Editing an antibody Fv against CutA

A tryptophan on a β-strand was the most distinctive residue of this site on CutA, a divalent-cation tolerance protein from Burkholderiales. It shared the surface with a proline-containing loop and several acidic side chains.

Target sequence: MDDDNLILVLTNLPDRDIAKKLAGQVIAEKLAACVNISADILSIYNWDGEQQADTEVQLMIKTRQACYARLEALILAQHPYDLPEIIAIPLVAGLPAYFDWVRKETETP

Starting antibody Fv: VH: QVQLVQSGAEVKKPGASVKVSCKASGYTITFYRMHWVRQAPGQGLEWIGYIGTKPTNPYYNQKFKNRVTMTRDTSTSTAYMELSRLRSEDTAVYYCARREYIRSDHAYIFNIWGQGTTLTVSS VL: DIQMTQSPSSLSASVGDRVTITCKASQSVSSNGHNYLNWYQQKPGKAPKLLIYAASRLQSGVPSRFSGSGSGTDFTLTISPVQAEDFATYYCQQVYSLPYTFGAGTKLELK

Predicted starting complex, target first:
């Protein structure tokens, strides 16, 4: 994978206050250029043999592939779940100036 | 039935190392954080650290950071805690405990504990 | 690090008594209405047993004579009425921030 490629990282949180705190930390550490916080979503899944239905809030994190490992580590350290959802989707096309901005905002000093 | 079973008692001399095992059954060990806690004779409980869902990223209490290593073998469903450069004050019972998150209360709990492993460090 | 101060360090009681154990955190262990404070019972030679979580929530299978209250920095565990099987050591634990820390314990003894 090209480390300069852009990705969208998704993770789901139990409420908006936790979501805002994590998003702020991600931005402050330059691990993403932007984090969108969704409205409430309903998540349906099986856990320990029982079907669950939970209201969650999704973070949509725009960053570089090069940041993924450090971003994952931050999410794991701060996420309230024992096994949080953390997945990455490659951004195959987008407005070039926007992509340039994402790269610039995630550059380490 | 969810269960944690620890290795047996150890007797060590100062300067040696010990590796305590914690075998999990009834659940997938990588889905939860495994924490380690110790208790010196007649004393309270002291938190040592955890290994999470990613085995290469444990978190240690700063008190132990340079002497403790936590690992996991998913094929045997077993977590390990190794403590090096042992001192007499490391004499304690060492527990593994699984952290759970209770979503409705935003609570972290330790409901499932191993039976404890007694470590004696003496000349 | 958050220090957890329990009092008393020990107390004596008779079966049927009401006892209260307190736990004070050096800084708040509460956020957004949630209390990151657990209580455990420990008998000699045994692992700790969870009694109360989130300051006041009773763990499944724990008798209702155990109750917890408090928020912020000040928390209490109440046992009423005390039963013979309740003579043990009790610990509070904050799970608000790492490192997680425990109180020094309160030993409940038969009078």
């Amino acid at each position: 994978m090209d480390d300069d490629n852009l990705i969208l990282v998704l993770t789901n949180l139990p409420d908006r206050d936790i979501a805002k705190k994590l998003a702020g930390q991600v931005i402050a550490e330059k691990l993403a250029a932007c984090v969108n916080i969704s409205a409430d979503i309903l998540s349906i899944y099986n856990w320990d043999g029982e079907q669950q239905a939970d209201t969650e809030v999704q973070l949509m994190i725009k960053t570089r592939q090069a940041c993924y490992a450090r971003l994952e580590a931050l999410i794991l350290a701060q996420h309230p779940y024992d096994l949080p959802e953390i997945i990455a989707i490659p951004l195959v096309a987008g407005l070039p100036a926007y992509f340039d901005w994402v790269r610039k905002e995630t550059e380490t000093p | 039935q969810v269960q944690l079973v620890q290795s047996g008692a150890e007797v060590k001399k100062p300067g040696a190392s010990v590796k305590v095992s914690c075998k999990a059954s009834g659940y997938t060990i990588t889905f939860y954080r495994m924490h380690w806690v110790r208790q010196a004779p007649g004393q309270g409980l002291e938190w040592i650290g955890y290994i999470g869902t990613k085995p290469t990223n444990p978190y240690y209490n700063q008190k132990f950071k340079n002497r403790v290593t936590m690992t996991r073998d998913t094929s045997t469903s077993t977590a390990y805690m190794e403590l090096s450069r042992l001192r007499s004050e490391d004499t304690a019972v060492y527990y593994c405990a699984r952290r759970e998150y209770i979503r409705s209360d935003h609570a972290y709990i330790f409901n499932i504990w191993g039976q404890g492993t007694t470590l004696t460090v003496s000349s | 690090d958050i220090q957890m101060t329990q009092s008393p360090s020990s107390l004596s009681a008779s079966v049927g008594d009401r006892v209260t154990i307190t736990c004070k955190a050096s800084q708040s262990v509460s956020s957004n209405g949630h209390n990151y404070l657990n209580w455990y019972q420990q008998k000699p030679g045994k692992a700790p047993k969870l009694l109360i979580y989130a300051a006041s929530r009773l763990q499944s299978g724990v008798p209702s004579r155990f109750s917890g209250s408090g928020s912020g920095t000040d928390f209490t565990l109440t046992i009423s009425p005390v039963q013979a099987e309740d003579f043990a050591t009790y610990y509070c634990q904050q799970v608000y921030s790492l490192p997680y820390t425990f109180g020094a314990g309160t030993k409940l003894e038969l009078k």

Numbering runs sequentially along each chain and follows no antibody scheme. All structures and outcomes here were computed, and none was tested experimentally.

In the starting model, heavy-chain F31 and Y32 lay against that tryptophan, target W47, while CDR-H3 covered the target loop from P80 to D82. Heavy-chain K54 and R103 formed salt bridges with target E72 and D54, respectively. Each round edited the best design so far, called the template, and was compared with it.

Round 1. Heavy-chain R103W with light-chain N32R weakened predicted binding. The heavy-chain arginine had paired with target D54 and hydrogen-bonded to target Y81, while the light-chain asparagine had rested against target D17. Tryptophan cannot form a salt bridge, which may explain the loss, but the variant had no reliable pose in which to check this. The template was kept.

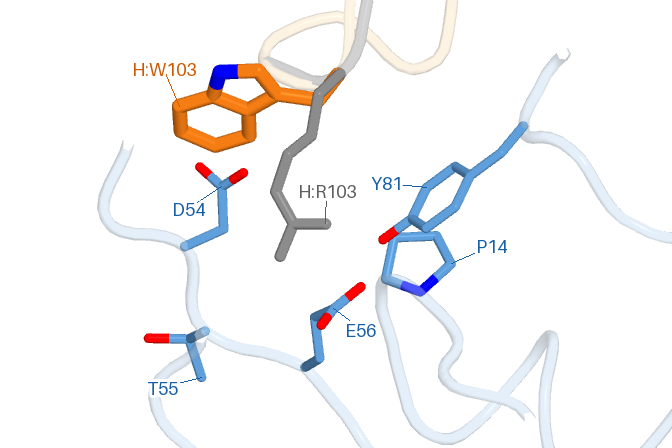
Heavy-chain R103W is laid onto the earlier pose, with the old side chain gray, the new one orange, and target residues including D54, E56 and Y81 blue. Throughout, dashed lines are the polar contacts of just the one model drawn; a bond that most other predictions lack is treated as absent in the text.

Round 2. Heavy-chain Y32R/H106R/Y108F gave a poorer predicted binder and was dropped. In the template, heavy-chain Y32 had hydrogen-bonded to target W47 and D48, H106 had touched target P14 and D15, and Y108 had bonded to the backbone of target P80. The new contacts were uncertain. Trading two flat rings for flexible arginines may have cost packing, even near acidic partners.

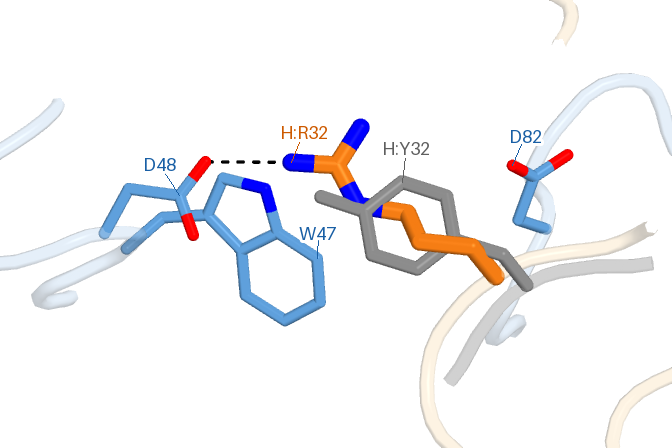
Heavy-chain Y32R is shown with target W47, D48 and D82.

Round 3. With heavy-chain F31K/Y108Q, the design was less likely to bind, by the model, and the template stood. The phenylalanine had packed against target W47 and L83, and the tyrosine against target P80. Neither replacement could be placed with confidence, but polar, flexible side chains were probably poor substitutes for rings on these nonpolar surfaces.

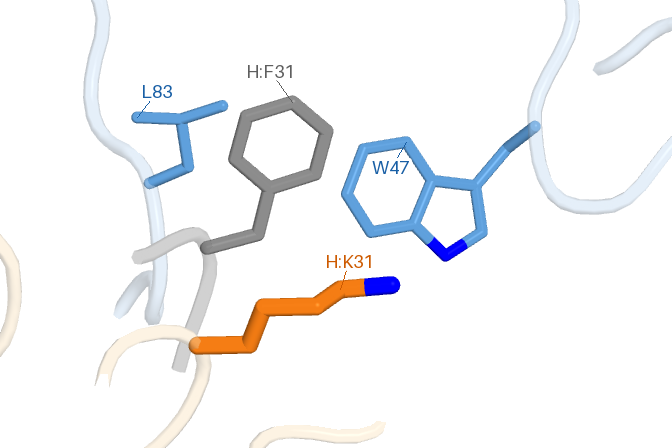
Heavy-chain F31K appears beside target W47 and L83.

Round 4. Heavy-chain T53L/E100T/Y108F strengthened predicted binding and became the template. In CDR-H2, leucine kept threonine's contact with target L83 and also reached target P84, as suits a larger nonpolar side chain. Heavy-chain position 100 only grazed target D82 before and after. Heavy-chain F108 still packed against target P80, though without tyrosine's hydrogen bond. Elsewhere, heavy-chain R33 gained hydrogen bonds to the backbone of target H79 and Y81, while heavy-chain Y32 lost its bond to target D48 and heavy-chain R99 its salt bridge to target D82. Better packing may have outweighed those losses, but no single edit could be credited.

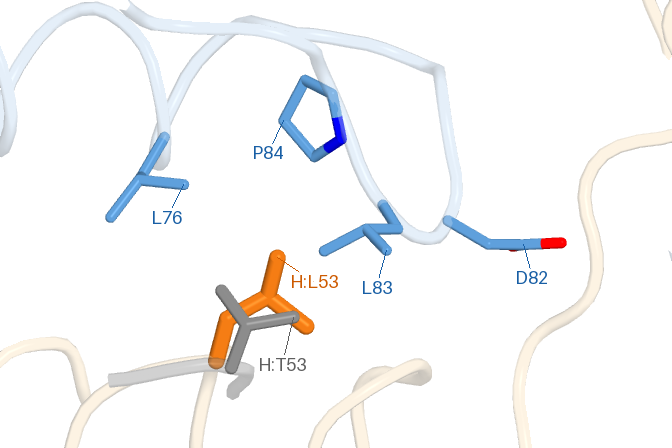
Heavy-chain T53L is shown among target L76, D82, L83 and P84.

Round 5. After heavy-chain Y32W/Y101A, predicted binding was much weaker, and both edits were discarded. Heavy-chain Y101 had lain against target P80 and Y81, with its backbone bonded to target D82, and heavy-chain Y32 had contacted target W47 and D82. No dependable pose emerged. Alanine probably left a gap over the loop, although the bulkier tryptophan may also have fitted badly.

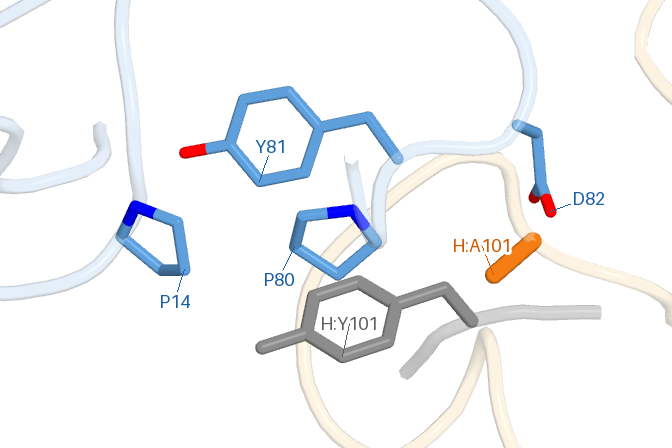
Heavy-chain Y101A is overlaid on the earlier pose near target P14, P80, Y81 and D82.

Round 6. Heavy-chain Y50V/Y101L made a far poorer predicted binder, leaving the template unchanged. Heavy-chain Y50 had made no lasting target contact, and the variant's interface was unresolved. Leucine is hydrophobic but branched, so it may have failed to replace the flat ring against target P80 and Y81. An indirect effect of the valine remained possible.

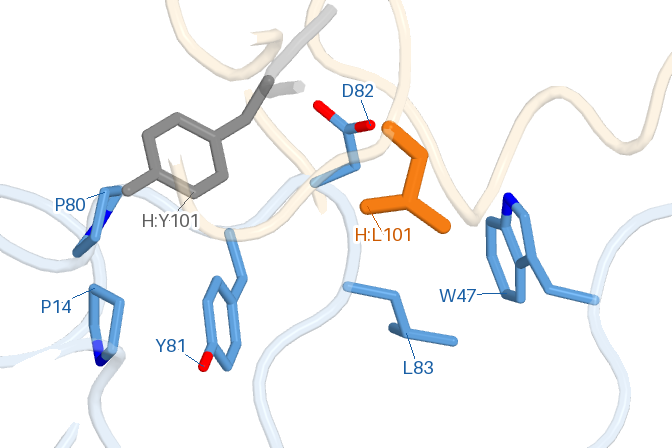
Heavy-chain Y101L is set on the earlier pose, with target residues including P80, Y81 and D82.

Round 7. Heavy-chain Y32H/R103V was much less likely to bind, by the model, and was set aside. In this template, heavy-chain R103 had formed salt bridges with target D54 and E56, hydrogen-bonded to target Y45 and leaned on target Y81. Valine has neither the reach nor the charge for that role, and histidine offers target W47 a smaller ring. Without a trustworthy pose, either remained a plausible cause.

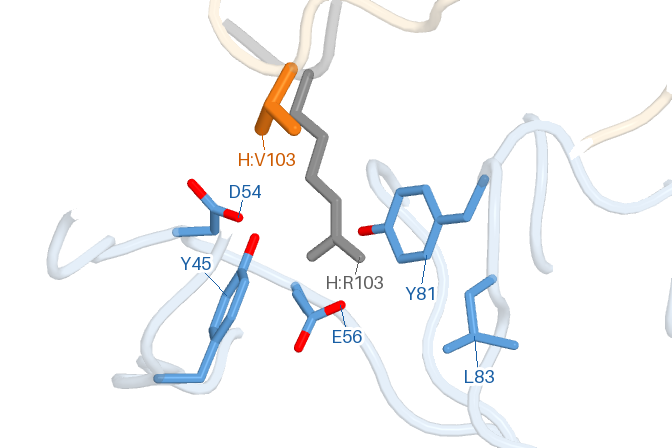
Heavy-chain R103V is superimposed on the earlier pose near target Y45, D54, E56 and Y81.

Round 8. Heavy-chain K54R/R99K/R103T greatly weakened predicted binding and was not kept. Heavy-chain K54 had paired with target E72, and heavy-chain R99 had bonded to the backbone of target P80. Both replacements there preserved charge, whereas threonine removed the cation facing target D54 and E56. That made it the likeliest cause, although the new contacts could not be established.

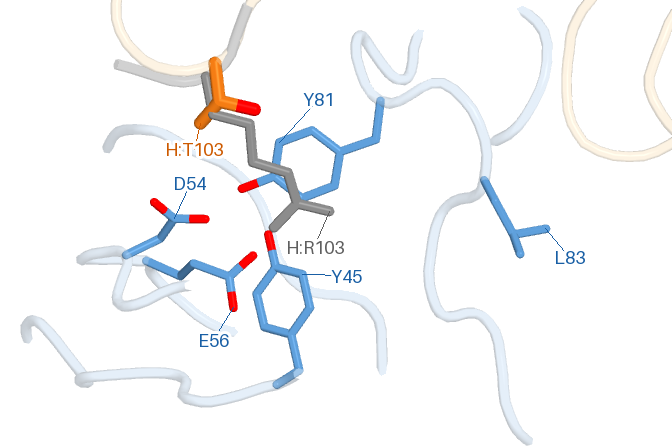
Heavy-chain R103T is shown with target Y45, D54, E56, Y81 and L83.

Round 9. Heavy-chain P55D/D105T produced a better predicted binder, which became the template. Neither position touched the target consistently, before or after. Heavy-chain R103 gained a hydrogen bond to target Y81, perhaps through an adjustment of the loops, but the contacts offered no direct explanation.

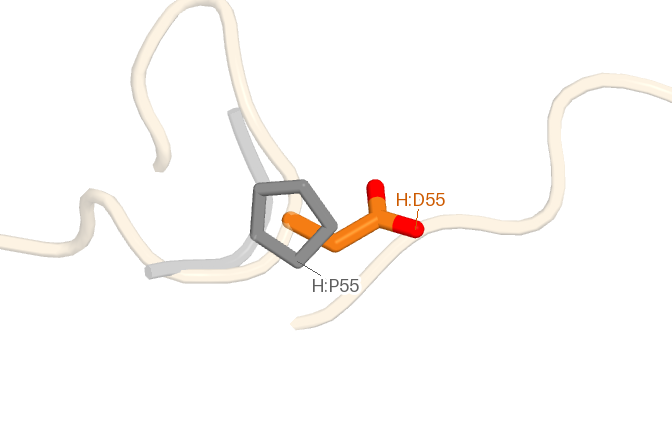
Heavy-chain P55D is shown with no target residue close enough to draw.

Round 10. Heavy-chain P58V with light-chain R57T made predicted binding stronger, and both edits were carried forward. Again, neither the old nor the new residues held a steady target contact. Heavy-chain H106 gained packing against target I18, while heavy-chain Y101 lost a contact with target P14. The benefit was presumably indirect.

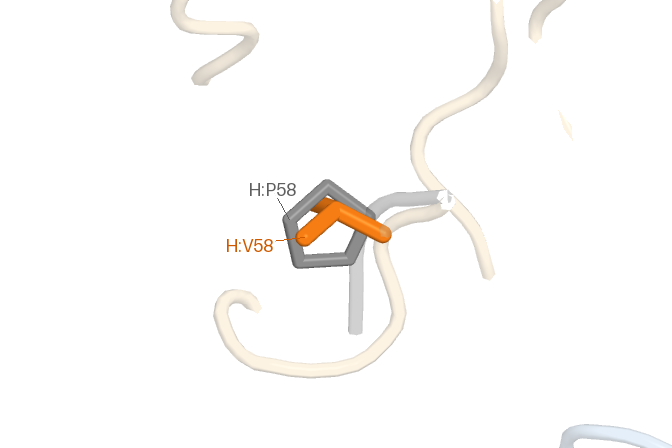
Heavy-chain P58V appears without target residues, as none lies near enough.

Round 11. Heavy-chain R103D/F108R was a much poorer predicted binder, so the template stayed. Aspartate put a negative charge close to target D54, where arginine had made a salt bridge, and probably turned attraction into repulsion. Heavy-chain R108 scarcely reached target P80, which phenylalanine had covered. Heavy-chain L53 gained contact with target D82, but heavy-chain R33 lost its bond to that residue's backbone, and heavy-chain H106 left target I18.

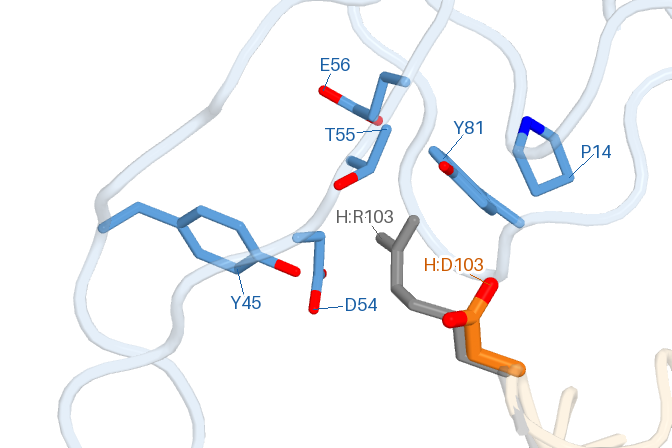
Heavy-chain R103D is shown with target residues including Y45, D54, E56 and Y81.

Round 12. With heavy-chain L53K/R99K, binding was far less likely, by the model, and the edits were rejected. The leucine had nestled among target L76, L83 and P84, a nonpolar patch where burying a charge would be costly. Lysine at heavy-chain position 99 may also have missed arginine's bond to the backbone of target P80. The pose was too uncertain to confirm either idea.

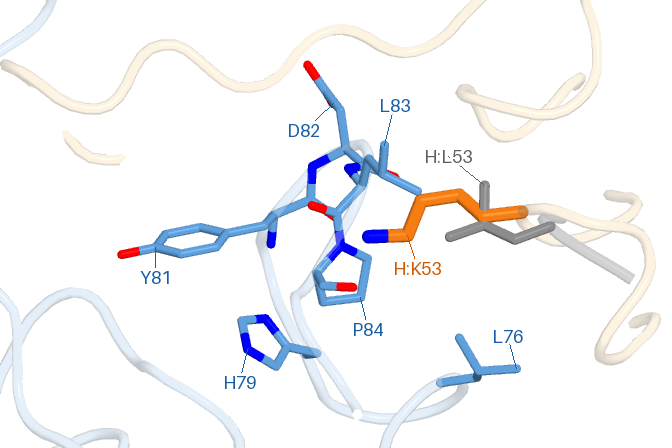
Heavy-chain L53K is laid onto the earlier pose, with target residues including L76, L83 and P84.

Round 13. Heavy-chain R99L/Y101K left predicted binding much weaker and the template as it was. Leucine's side chain cannot donate the hydrogen bond that arginine had made to target P80, and lysine lacks the ring that had covered target P80 and Y81. Both edits plausibly loosened the hold on this loop, though the model found no convincing placement.

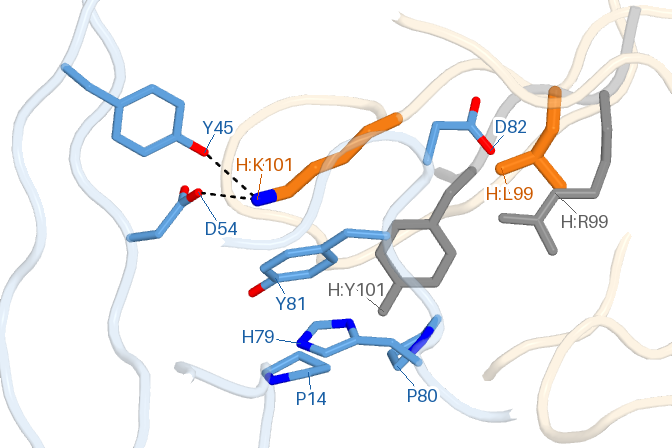
Heavy-chain R99L/Y101K is shown with target residues including H79, P80, Y81 and D82.

Round 14. Heavy-chain R103F/H106E yielded a far poorer predicted binder and was discarded. Phenylalanine packed against target Y45 and Y81 and bonded to the latter through its backbone, but the salt bridges to target D54 and E56 were gone. Glutamate kept none of histidine's contacts with target P14, D15 and I18, perhaps because the aspartate repelled it. The pose also shifted, taking heavy-chain L53 off target P84 and heavy-chain Y32 off target D82. New contacts, such as a bond from heavy-chain N57 to the backbone of target L76, apparently did not compensate.

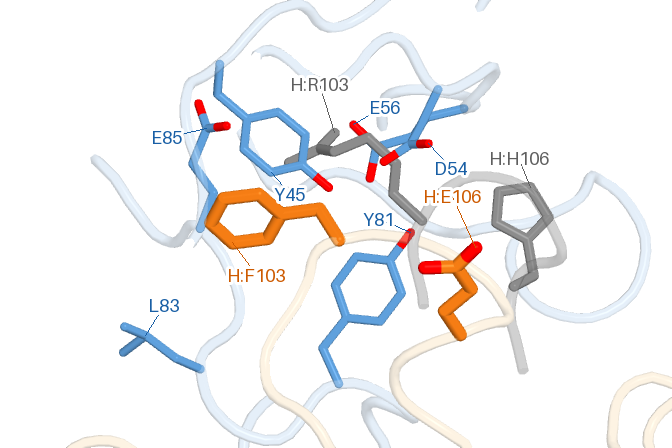
Heavy-chain R103F/H106E is shown with the old binder laid onto the new pose, near target Y45, D54, E56 and Y81.

The best design was the template from round 10, carrying heavy-chain T53L/P55D/P58V/E100T/D105T/Y108F and light-chain R57T. Its predicted binding was much stronger than that of the starting design, and its interface was modelled with moderate confidence.

Final design: VH: QVQLVQSGAEVKKPGASVKVSCKASGYTITFYRMHWVRQAPGQGLEWIGYIGLKDTNVYYNQKFKNRVTMTRDTSTSTAYMELSRLRSEDTAVYYCARRTYIRSTHAFIFNIWGQGTTLTVSS VL: DIQMTQSPSSLSASVGDRVTITCKASQSVSSNGHNYLNWYQQKPGKAPKLLIYAASTLQSGVPSRFSGSGSGTDFTLTISPVQAEDFATYYCQQVYSLPYTFGAGTKLELK

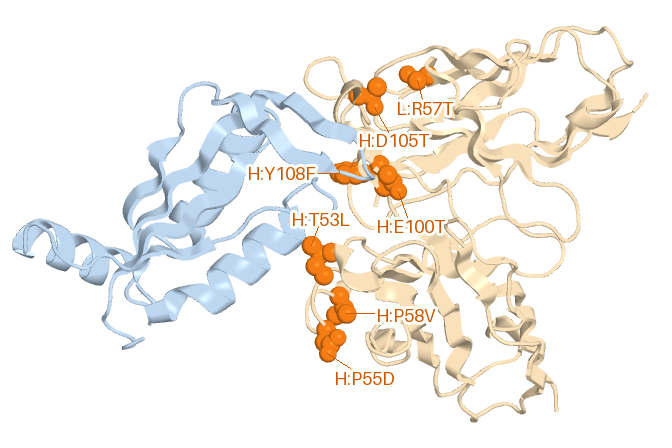
The final complex is shown with the target pale blue, the binder pale orange, and side chains that differ from the start as orange spheres.

Overall, the predictions favored nonpolar packing around the target's P80 to P84 loop, flanked by positive charges. On the heavy chain, this meant aromatic rings at positions 101 and 108 against target P80, leucine at 53 against target L76, L83 and P84, and F31 and Y32 beside target W47 and D82, respectively. Heavy-chain R103 met target D54 and E56, and heavy-chain K54 met target E72. Heavy-chain R33 and R99 bonded to the target backbone, while heavy-chain H106 and light-chain N32 contacted the stretch from target P14 to I18.

The predictions disfavored every variant that replaced heavy-chain Y32, R99, Y101, R103 or H106, along with those that put a charge against the nonpolar patches or an acid beside the target's acids. Gains also came from loop positions outside the contact surface. Because edits always came in groups, each preference at a single position remained an inference.